Mutating a minibinder against Escherichia coli YafL

The starting design is an 89-residue helical minibinder that lays its first two helices against a loop-rich surface on the NlpC/P60 domain of YafL, a probable endopeptidase from Escherichia coli.

Target sequence: HNITEVAIHRLEQQLGKPYVWGGTRPDKGFDCSGLVFYAYNKILEAKLPRTANEMYHYRRATIVANNDLRRGDLLFFHIHSREIADHMGVYLGDGQFIESPRTGETIRISRLAEPFWQDHFLGARRIL

Starting binder sequence: QEELESEIRRALDRFIYEIYDEDLDEEDEDYLIEVGGIIQEQLEKGISDEEFLRFLERFLRKTPPTVERERRARRLLERLIRRVRRALQ

The predicted pose of the binder on its target:
């Protein structure tokens, strides 16, 4: 999908930029959902909502089975809550995803197979 | 303590939603985002006590005034403070 690769290119341009709570702009930095909000909403006709939990429950998104992940799928995690999606990233293929992790850290590529991510994984959604 | 952190994180989620829902001017939005970032940093260091809330209130007294945008931004900020204060009880 050409749209998917445009979105991923926009995400990859942000590698190394700082995590900033509430951030949605390249010149200041991004939180987890702000990165996705920035990269996807310029492309989508129907915009994603702002928070990770809203995106996880977004009715326009397709639920994706764990064995059916594709590049551009949104990955959701529950880091601080058992039931609320409070973190997210975007699948890049080959077990990798891009994410803006937390204060003091920068946007990076992480591996879904790591125990921490496996232990907190809620599910995946497809909007593209 | 974990319940306290969870409630403050929920308050922060509501706050960012409200900021984008109000369609504020960039300056007001940036200020409110800065406030939310301060609260998030305190969560990562551990929620300490009443001292944190008093620090935040002193910080907020320095908010620059602008006529109409200040009213909407201050309303959102007051909601956040109310939610945080409730969580600390």
């Amino acid at each position: 999908h050409n749209i998917t690769e445009v979105a991923i290119h926009r995400l990859e341009q942000q590698l190394g930029k700082p995590y900033v709570w509430g951030g949605t702009r390249p010149d200041k930095g991004f939180d987890c959902s702000g990165l996705v909000f920035y990269a996807y909403n310029k492309i989508l006709e129907a915009k994603l909502p702002r928070t990770a939990n809203e995106m996880y429950h977004y009715r326009r998104a397709t639920i994706v089975a764990n064995n059916d992940l594709r590049r551009g799928d949104l990955l959701f995690f529950h880091i601080h809550s058992r039931e609320i999606a409070d973190h997210m990233g975007v699948y890049l293929g080959d077990g990798q995803f891009i994410e803006s992790p937390r204060t003091g850290e920068t946007i990076r590529i992480s591996r879904l197979a790591e125990p921490f991510w496996q232990d907190h994984f809620l599910g995946a959604r497809r909007i593209l | 303590q974990e319940e306290l952190e969870s409630e403050i994180r929920r308050a922060l989620d509501r706050f960012i939603y409200e900021i984008y829902d109000e369609d504020l001017d960039e300056e007001d939005e940036d200020y409110l985002i800065e406030v939310g970032g301060i609260i998030q940093e305190q969560l990562e260091k551990g929620i300490s006590d009443e001292e944190f809330l008093r620090f935040l209130e002193r910080f907020l007294r320095k908010t620059p005034p602008t006529v109409e945008r200040e009213r909407r931004a201050r309303r959102l900020l007051e909601r956040l403070i109310r939610r945080v204060r409730r969580a600390l009880q």

Binder residues Leu12, Phe15 and Ile16 in helix 1, with Ile33 and Gln40 in helix 2, gather around target Trp21. Along helix 1, binder Arg9 rests on target His80, binder Tyr17 on target Glu54 and binder Tyr20 on target Arg50. In helix 2, binder Glu26 and Asp30 form salt bridges with target Arg25, and Asp30 also pairs with target Lys28.

All structures and outcomes here are computed rather than measured, so real binding may differ. Each variant is made from the working design, the best so far, and compared with it. Residues belong to the binder unless labelled as the target's.

1. Does the Arg10→Lys/Ile33→Leu/Gln40→Phe variant lose affinity for the target? Prediction: No, affinity is roughly preserved. Lys10 finds target Ile84, and Phe40 lies against target Trp21 as the glutamine did. Leu33 keeps target Gly22 but leaves the tryptophan, and Asp30 loses its bridge to target Lys28. Gains and losses may cancel, and the starting design remains the working design.

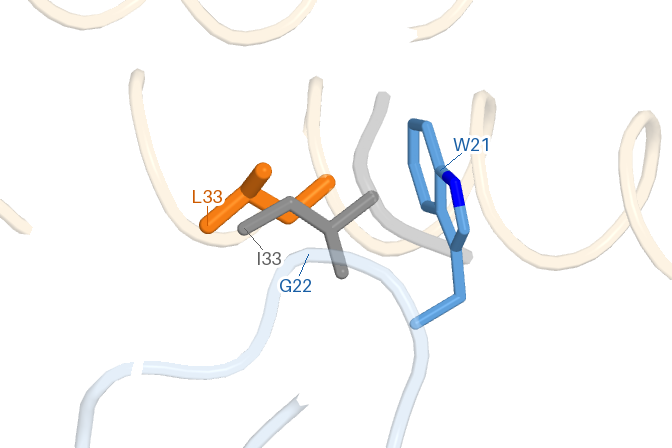
Ile33→Leu beside target Trp21 and Gly22, with the old side chain in gray, the new one in orange and target residues in blue. Only one of the repeated predictions is pictured each time, with dashes for its possible hydrogen bonds; some don't hold up in repeat predictions, and the text doesn't count them.

2. Does binding rise after Asp30→Gln/Ile33→Leu? Prediction: No, it falls. Neutral Gln30 replaces the salt bridges to target Arg25 and Lys28 with a hydrogen bond to the lysine. Leu33 keeps the isoleucine's contacts and is tolerated in variant 1, so the lost negative charge beside this basic loop is the likelier cause. Neither mutation is kept.

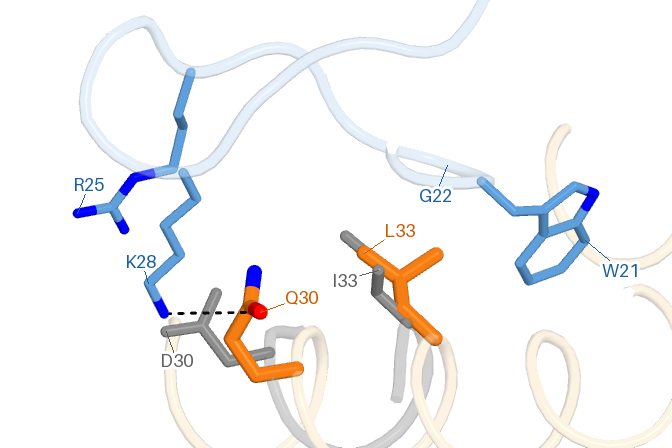
Ile33→Leu and Asp30→Gln with target Trp21, Gly22, Arg25 and Lys28.

3. Relative to the working design, is Tyr17→Arg/Glu44→Leu a tighter or a looser binder? Prediction: Tighter. Where Tyr17 only leaned on target Glu54, Arg17 forms a salt bridge with it and also reaches target Thr51. Leu44, in helix 2, gives up a hydrogen bond to target Thr103 and merely grazes target His80. The new charge pair plausibly helps, though the mutations are not tested separately. Both enter the working design.

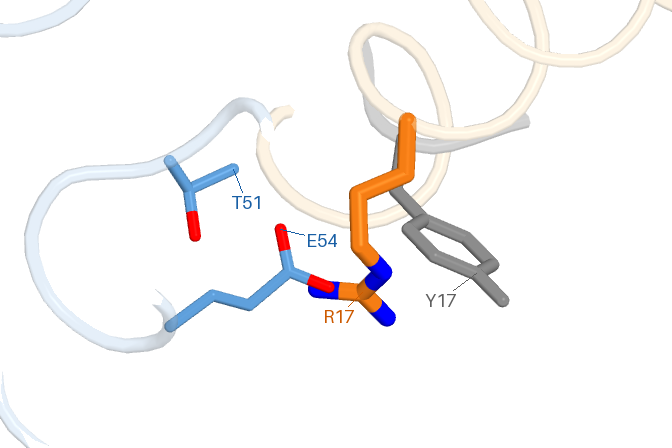
Tyr17→Arg beside target Thr51 and Glu54.

4. Does the Glu7→Ala/Ile16→Ala/Arg17→Tyr variant lose affinity? Prediction: Yes, affinity is lost. Ala16 still touches target Trp21 but no longer reaches target Gly22 or Arg50. Tyr17 settles on target Arg50 without the bridge to target Glu54, and Glu26 parts from target Arg25. Position 7 in helix 1 has no lasting contact either way, which points to the other two mutations. The working design stands.

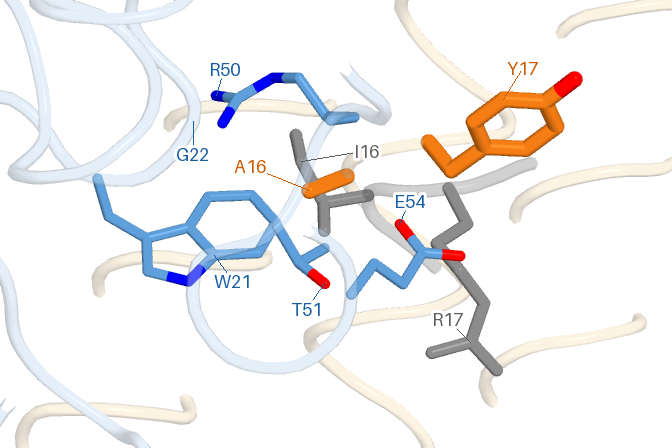
Ile16→Ala and Arg17→Tyr with target Trp21, Gly22, Arg50, Thr51 and Glu54.

5. Does binding rise after Arg9→Trp/Arg17→Glu/Tyr20→Phe? Prediction: No, it falls. Glu17 puts a negative charge beside target Glu54, where arginine made a salt bridge. Trp9 stays against target His80 without the arginine's hydrogen bond, while Phe20 keeps target Arg50 and adds target Thr24 and Phe37. The charge reversal may be costly in this setting, but its share is uncertain. The variant is set aside.

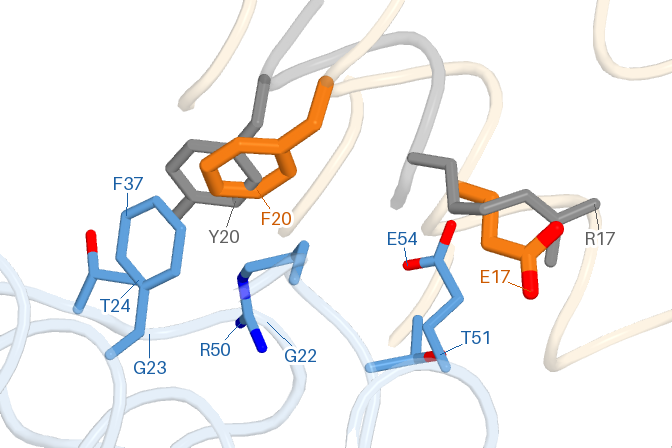
Tyr20→Phe and Arg17→Glu with target Thr24, Phe37, Arg50, Thr51 and Glu54.

6. Is Phe15→Trp/Tyr20→Ser/Glu29→Thr a tighter or a looser binder than the working design? Prediction: Looser. Trp15 still meets target Trp21, Ser20 still meets target Arg50, and position 29 in helix 2 has no regular partner. Serine offers far less surface than a ring, which may matter, and Arg17 also loses its packing against target Thr51 and Glu54. Nothing is carried forward.

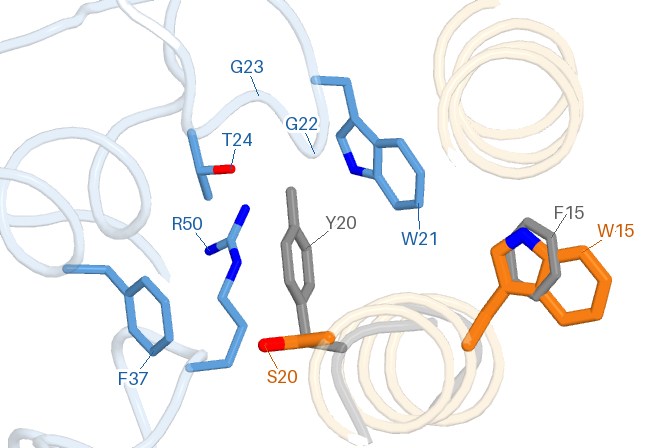
Tyr20→Ser and Phe15→Trp with target Trp21, Phe37 and Arg50.

7. Does the Arg17→Tyr/Leu32→Tyr/Lys62→Arg variant lose affinity? Prediction: Yes, by a large margin. The binder can no longer be placed reliably, so its new contacts are unknown. Beforehand, Arg17 bridges to target Glu54, Leu32 in helix 2 brushes target Trp21, and Lys62 in helix 3 has no stable contact. Losing the bridge may contribute, but the contacts do not explain so large a drop. The working design is unchanged.

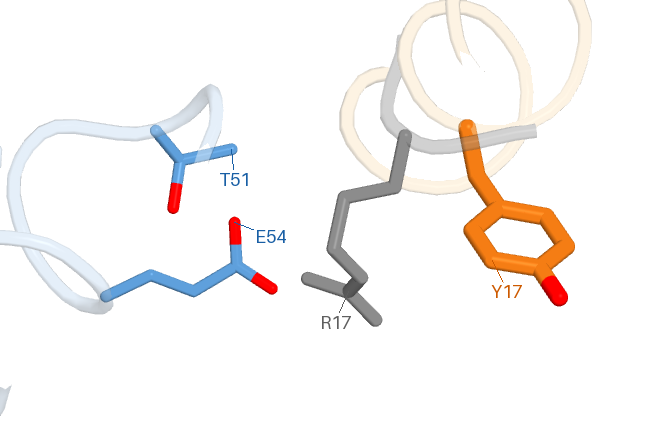
Arg17→Tyr with target Thr51 and Glu54.

8. Does binding rise after Arg17→Lys/Gln40→Val? Prediction: No, it falls sharply. Again no trustworthy bound arrangement emerges. Lysine keeps the charge that paired with target Glu54 but lacks arginine's broad, flat tip, and valine cannot reproduce the glutamine's hydrogen bond to target Tyr19. Either could matter, and both are dropped.

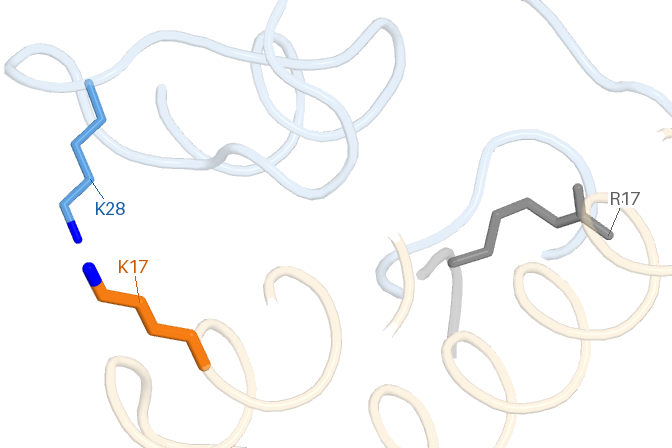
Arg17→Lys near target Lys28, with the old binder overlaid on the new pose.

9. Relative to the working design, is Ile16→Lys/Arg17→Glu/Gln40→Glu tighter or looser? Prediction: Tighter. Lys16 preserves the isoleucine's packing against target Trp21, Gly22 and Arg50 and adds a salt bridge to target Asp31. Glu40 retains the hydrogen bond to target Tyr19 and the contact with target Trp21. Like charges now meet, Lys16 near target Arg50 and Glu17 near target Glu54, but lysine's greasy stem and newly paired tip may outweigh them. All three mutations join the working design.

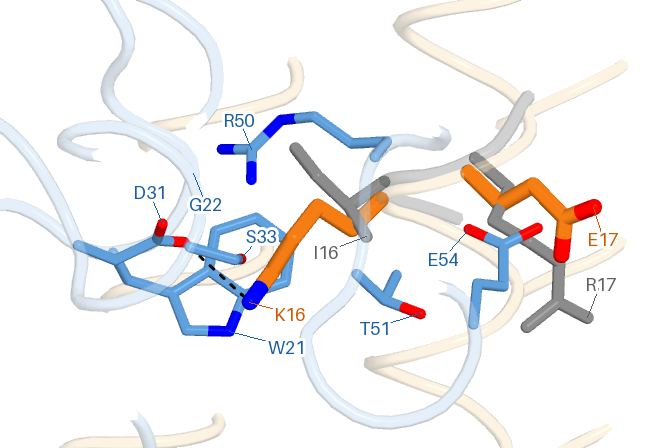
Ile16→Lys and Arg17→Glu with target Trp21, Asp31, Arg50 and Glu54.

10. Does the Glu7→Lys/Arg10→Ala/Tyr20→Phe variant lose affinity? Prediction: No, affinity is about the same. Ala10 gives up the arginine's salt bridge to target Glu83, which Lys7 only skims. Phe20 keeps target Phe37 and Arg50 and adds target Lys47. Both that bridge and the tyrosine hydroxyl seem dispensable, but the working design stays as it is.

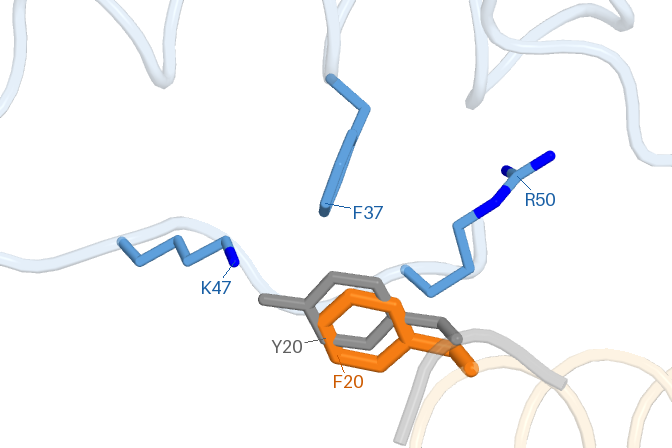
Tyr20→Phe with target Phe37, Lys47 and Arg50.

11. Does binding rise after Lys16→Ala/Ile33→Thr? Prediction: No, it falls steeply. Ala16 holds only target Trp21, losing the bridge to target Asp31 and the packing against target Gly22 and Arg50. Thr33 touches the same residues as the isoleucine, so removal of the lysine is the more likely cause. The variant is discarded.

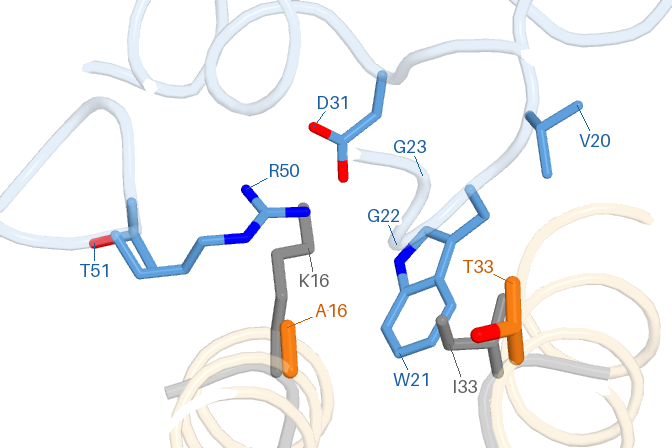
Lys16→Ala and Ile33→Thr with target Trp21, Gly22, Asp31 and Arg50.

12. Is Ser6→Ala/Ile33→Thr/Thr66→Arg tighter or looser than the working design? Prediction: Neither; affinity roughly matches. Position 6 in helix 1 grazes target Ser81 either way, Thr33 keeps target Trp21 and Gly22, and loop position 66 has no settled contact. Nothing is adopted, but the tolerance of Thr33 here strengthens the case that variant 11 suffers from losing Lys16.

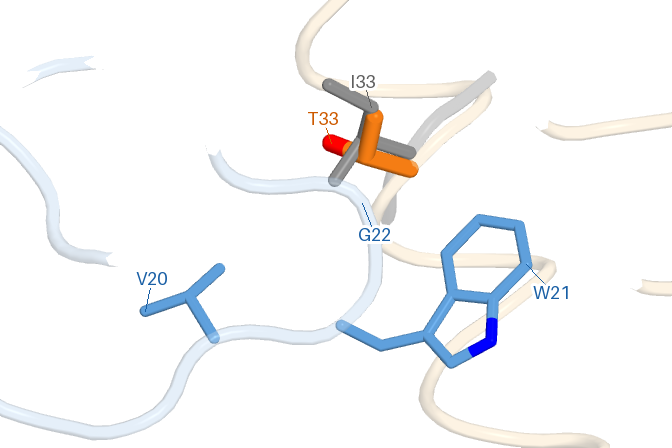
Ile33→Thr with target Val20, Trp21 and Gly22.

13. Does the Arg9→Trp/Arg10→Ala/Leu44→Glu variant lose affinity? Prediction: No, it gains affinity. Trp9 takes over the contact with target His80, and Ala10 trades the bridge to target Glu83 for packing against target Ile84. The restored Glu44 makes only glancing contact. Elsewhere, Asp13 gains target Ile84, Lys16 gains target Thr51 and Glu40 now nestles against target Tyr19. This suggests a closer overall fit that no single mutation can claim. The variant becomes the working design.

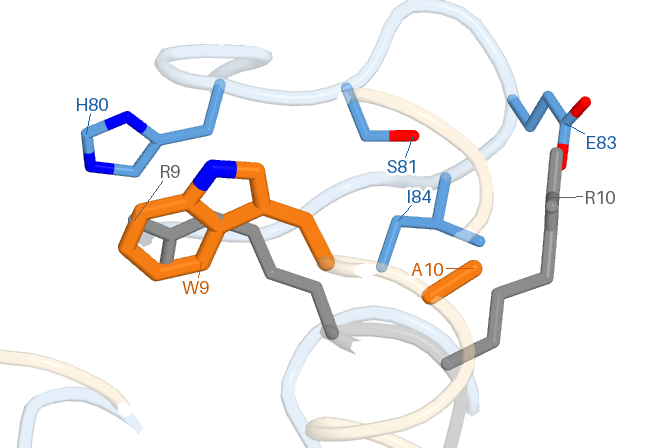
Arg9→Trp and Arg10→Ala with target His80, Ser81, Glu83 and Ile84.

14. Does binding rise after Ser6→Tyr/Glu17→Tyr/Ile33→Ser? Prediction: No, it falls. In the working design, Ser6 now hydrogen-bonds to target Ser81 and the backbone of target Arg82. Bulky Tyr6 forfeits these bonds and lies on target Glu83 and Ile84 instead. Tyr17 stays against target Glu54, while Ser33 loses target Gly22. Any of the three could contribute, and none is kept.

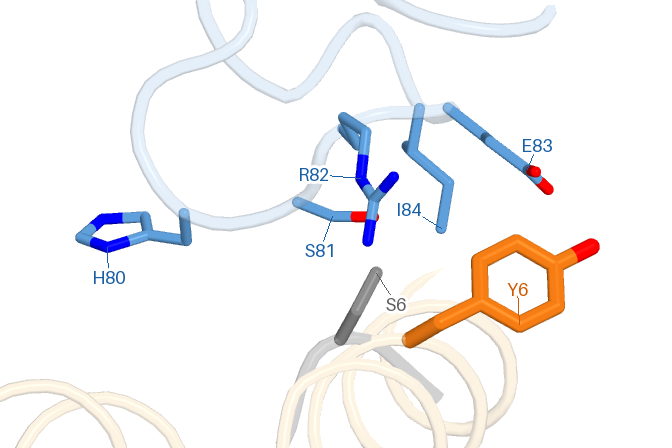
Ser6→Tyr beside the target loop from His80 to Ile84.

15. Relative to the working design, is Ser6→Gln/Glu7→His/Glu17→Ala tighter or looser? Prediction: Neither; affinity is about level. Gln6 still hydrogen-bonds to the loop, through target Ser81 and the backbone of target His80. His7 and Ala17 remove negative charges near target Glu83 and Glu54 without net benefit, so those repulsions may be mild. The working design is retained.

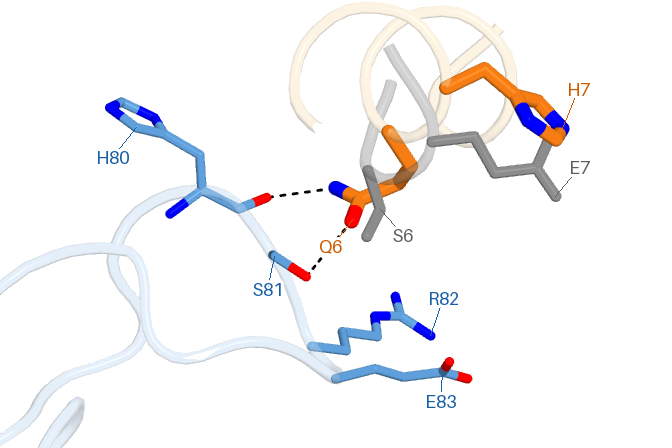
Ser6→Gln and Glu7→His with target His80, Ser81, Arg82 and Glu83.

16. Does the Glu7→Arg/Ala10→Arg/Asp13→Phe variant lose affinity? Prediction: Yes, affinity is lost. Arg7 finds no steady partner, Arg10 regains the bridge to target Glu83, and Phe13 extends the aspartate's contacts to target Asn53 and Asp86. Further along helix 1, however, Lys16 comes away from target Arg50 and Thr51. The added bulk may disturb how the helix sits, and the mutations are left behind.

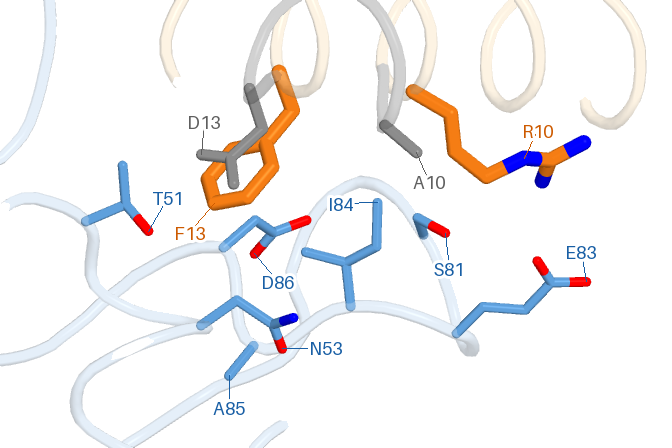
Asp13→Phe and Ala10→Arg with target Thr51, Asn53, Glu83, Ile84 and Asp86.

17. Does binding rise after Trp9→Tyr/Tyr20→Leu/Ile33→Thr? Prediction: No, it falls slightly. Tyr9 keeps target His80 and Leu20 keeps target Phe37 and Arg50, but Thr33 this time slips off target Trp21. Each replacement is smaller than its predecessor, so somewhat thinner packing could explain the dip. The working design holds.

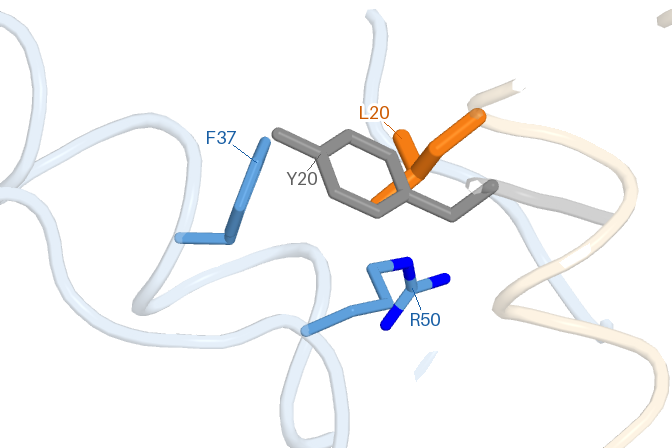
Tyr20→Leu with target Phe37 and Arg50.

18. Is Phe15→Trp/Tyr20→Glu/Asp30→Lys tighter or looser than the working design? Prediction: Looser. Lys30 loses the bridges to target Arg25 and Lys28 and brings a positive charge near the latter, a probable cost that echoes variant 2. Trp15 remains on target Trp21 and Glu20 on target Phe37 and Arg50, though either could add to the loss. None is carried forward.

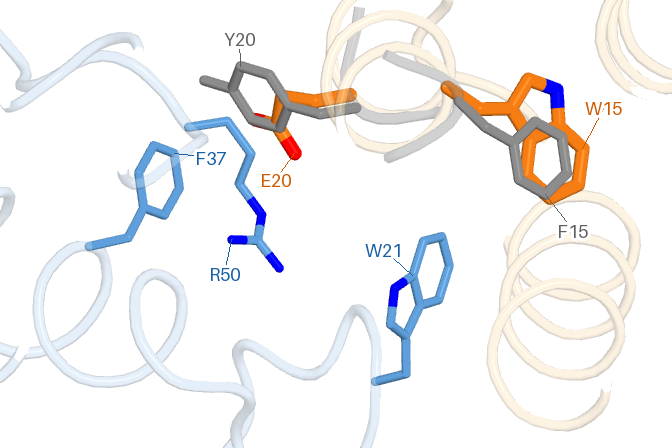
Tyr20→Glu and Phe15→Trp with target Trp21, Phe37 and Arg50.

The best design overall is variant 13, which differs from the start by Arg9→Trp/Arg10→Ala/Ile16→Lys/Tyr17→Glu/Gln40→Glu. It is predicted to bind far better than the starting design, and its interface is modelled with confidence.

Final binder sequence: QEELESEIWAALDRFKEEIYDEDLDEEDEDYLIEVGGIIEEQLEKGISDEEFLRFLERFLRKTPPTVERERRARRLLERLIRRVRRALQ

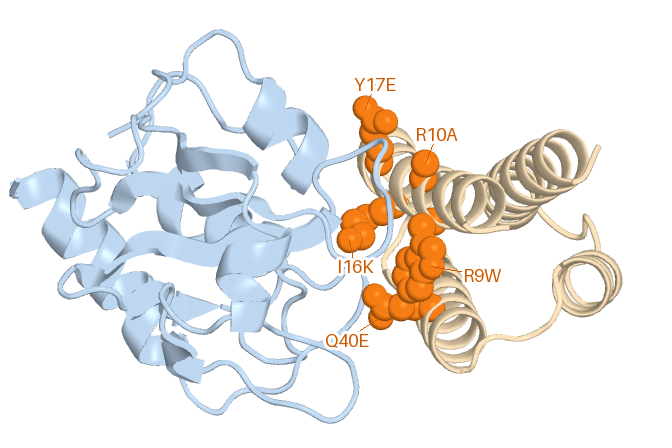
The final complex, with the target in pale blue, the binder in pale orange and side chains that differ from the start as orange spheres.

The predictions favor a binder that surrounds target Trp21 with nonpolar side chains, here Leu12, Phe15, Ile19 and Ile33, while Glu40 adds packing and hydrogen bonds to target Tyr19 and Thr103. The clearest preferences are for lysine at 16, long enough to lie along the tryptophan and pair with target Asp31, and for an acid at 30, facing target Arg25 and Lys28. An aromatic ring at 20 appears to suit target Phe37 and Arg50. Against the target loop from His80 to Ile84, the favored combination is a hydrogen-bonding serine or glutamine at 6, tryptophan at 9 and alanine at 10.

The predictions disfavor alanine at 16 and removal or reversal of the charge at 30. Position 17 accepts arginine, glutamate or alanine depending on the accompanying mutations, but every variant that restores tyrosine there is predicted to bind more weakly. Bulky rings at 6 or 13, tryptophan at 15 and non-aromatic residues at 20 also look best avoided, though each is seen only alongside other mutations.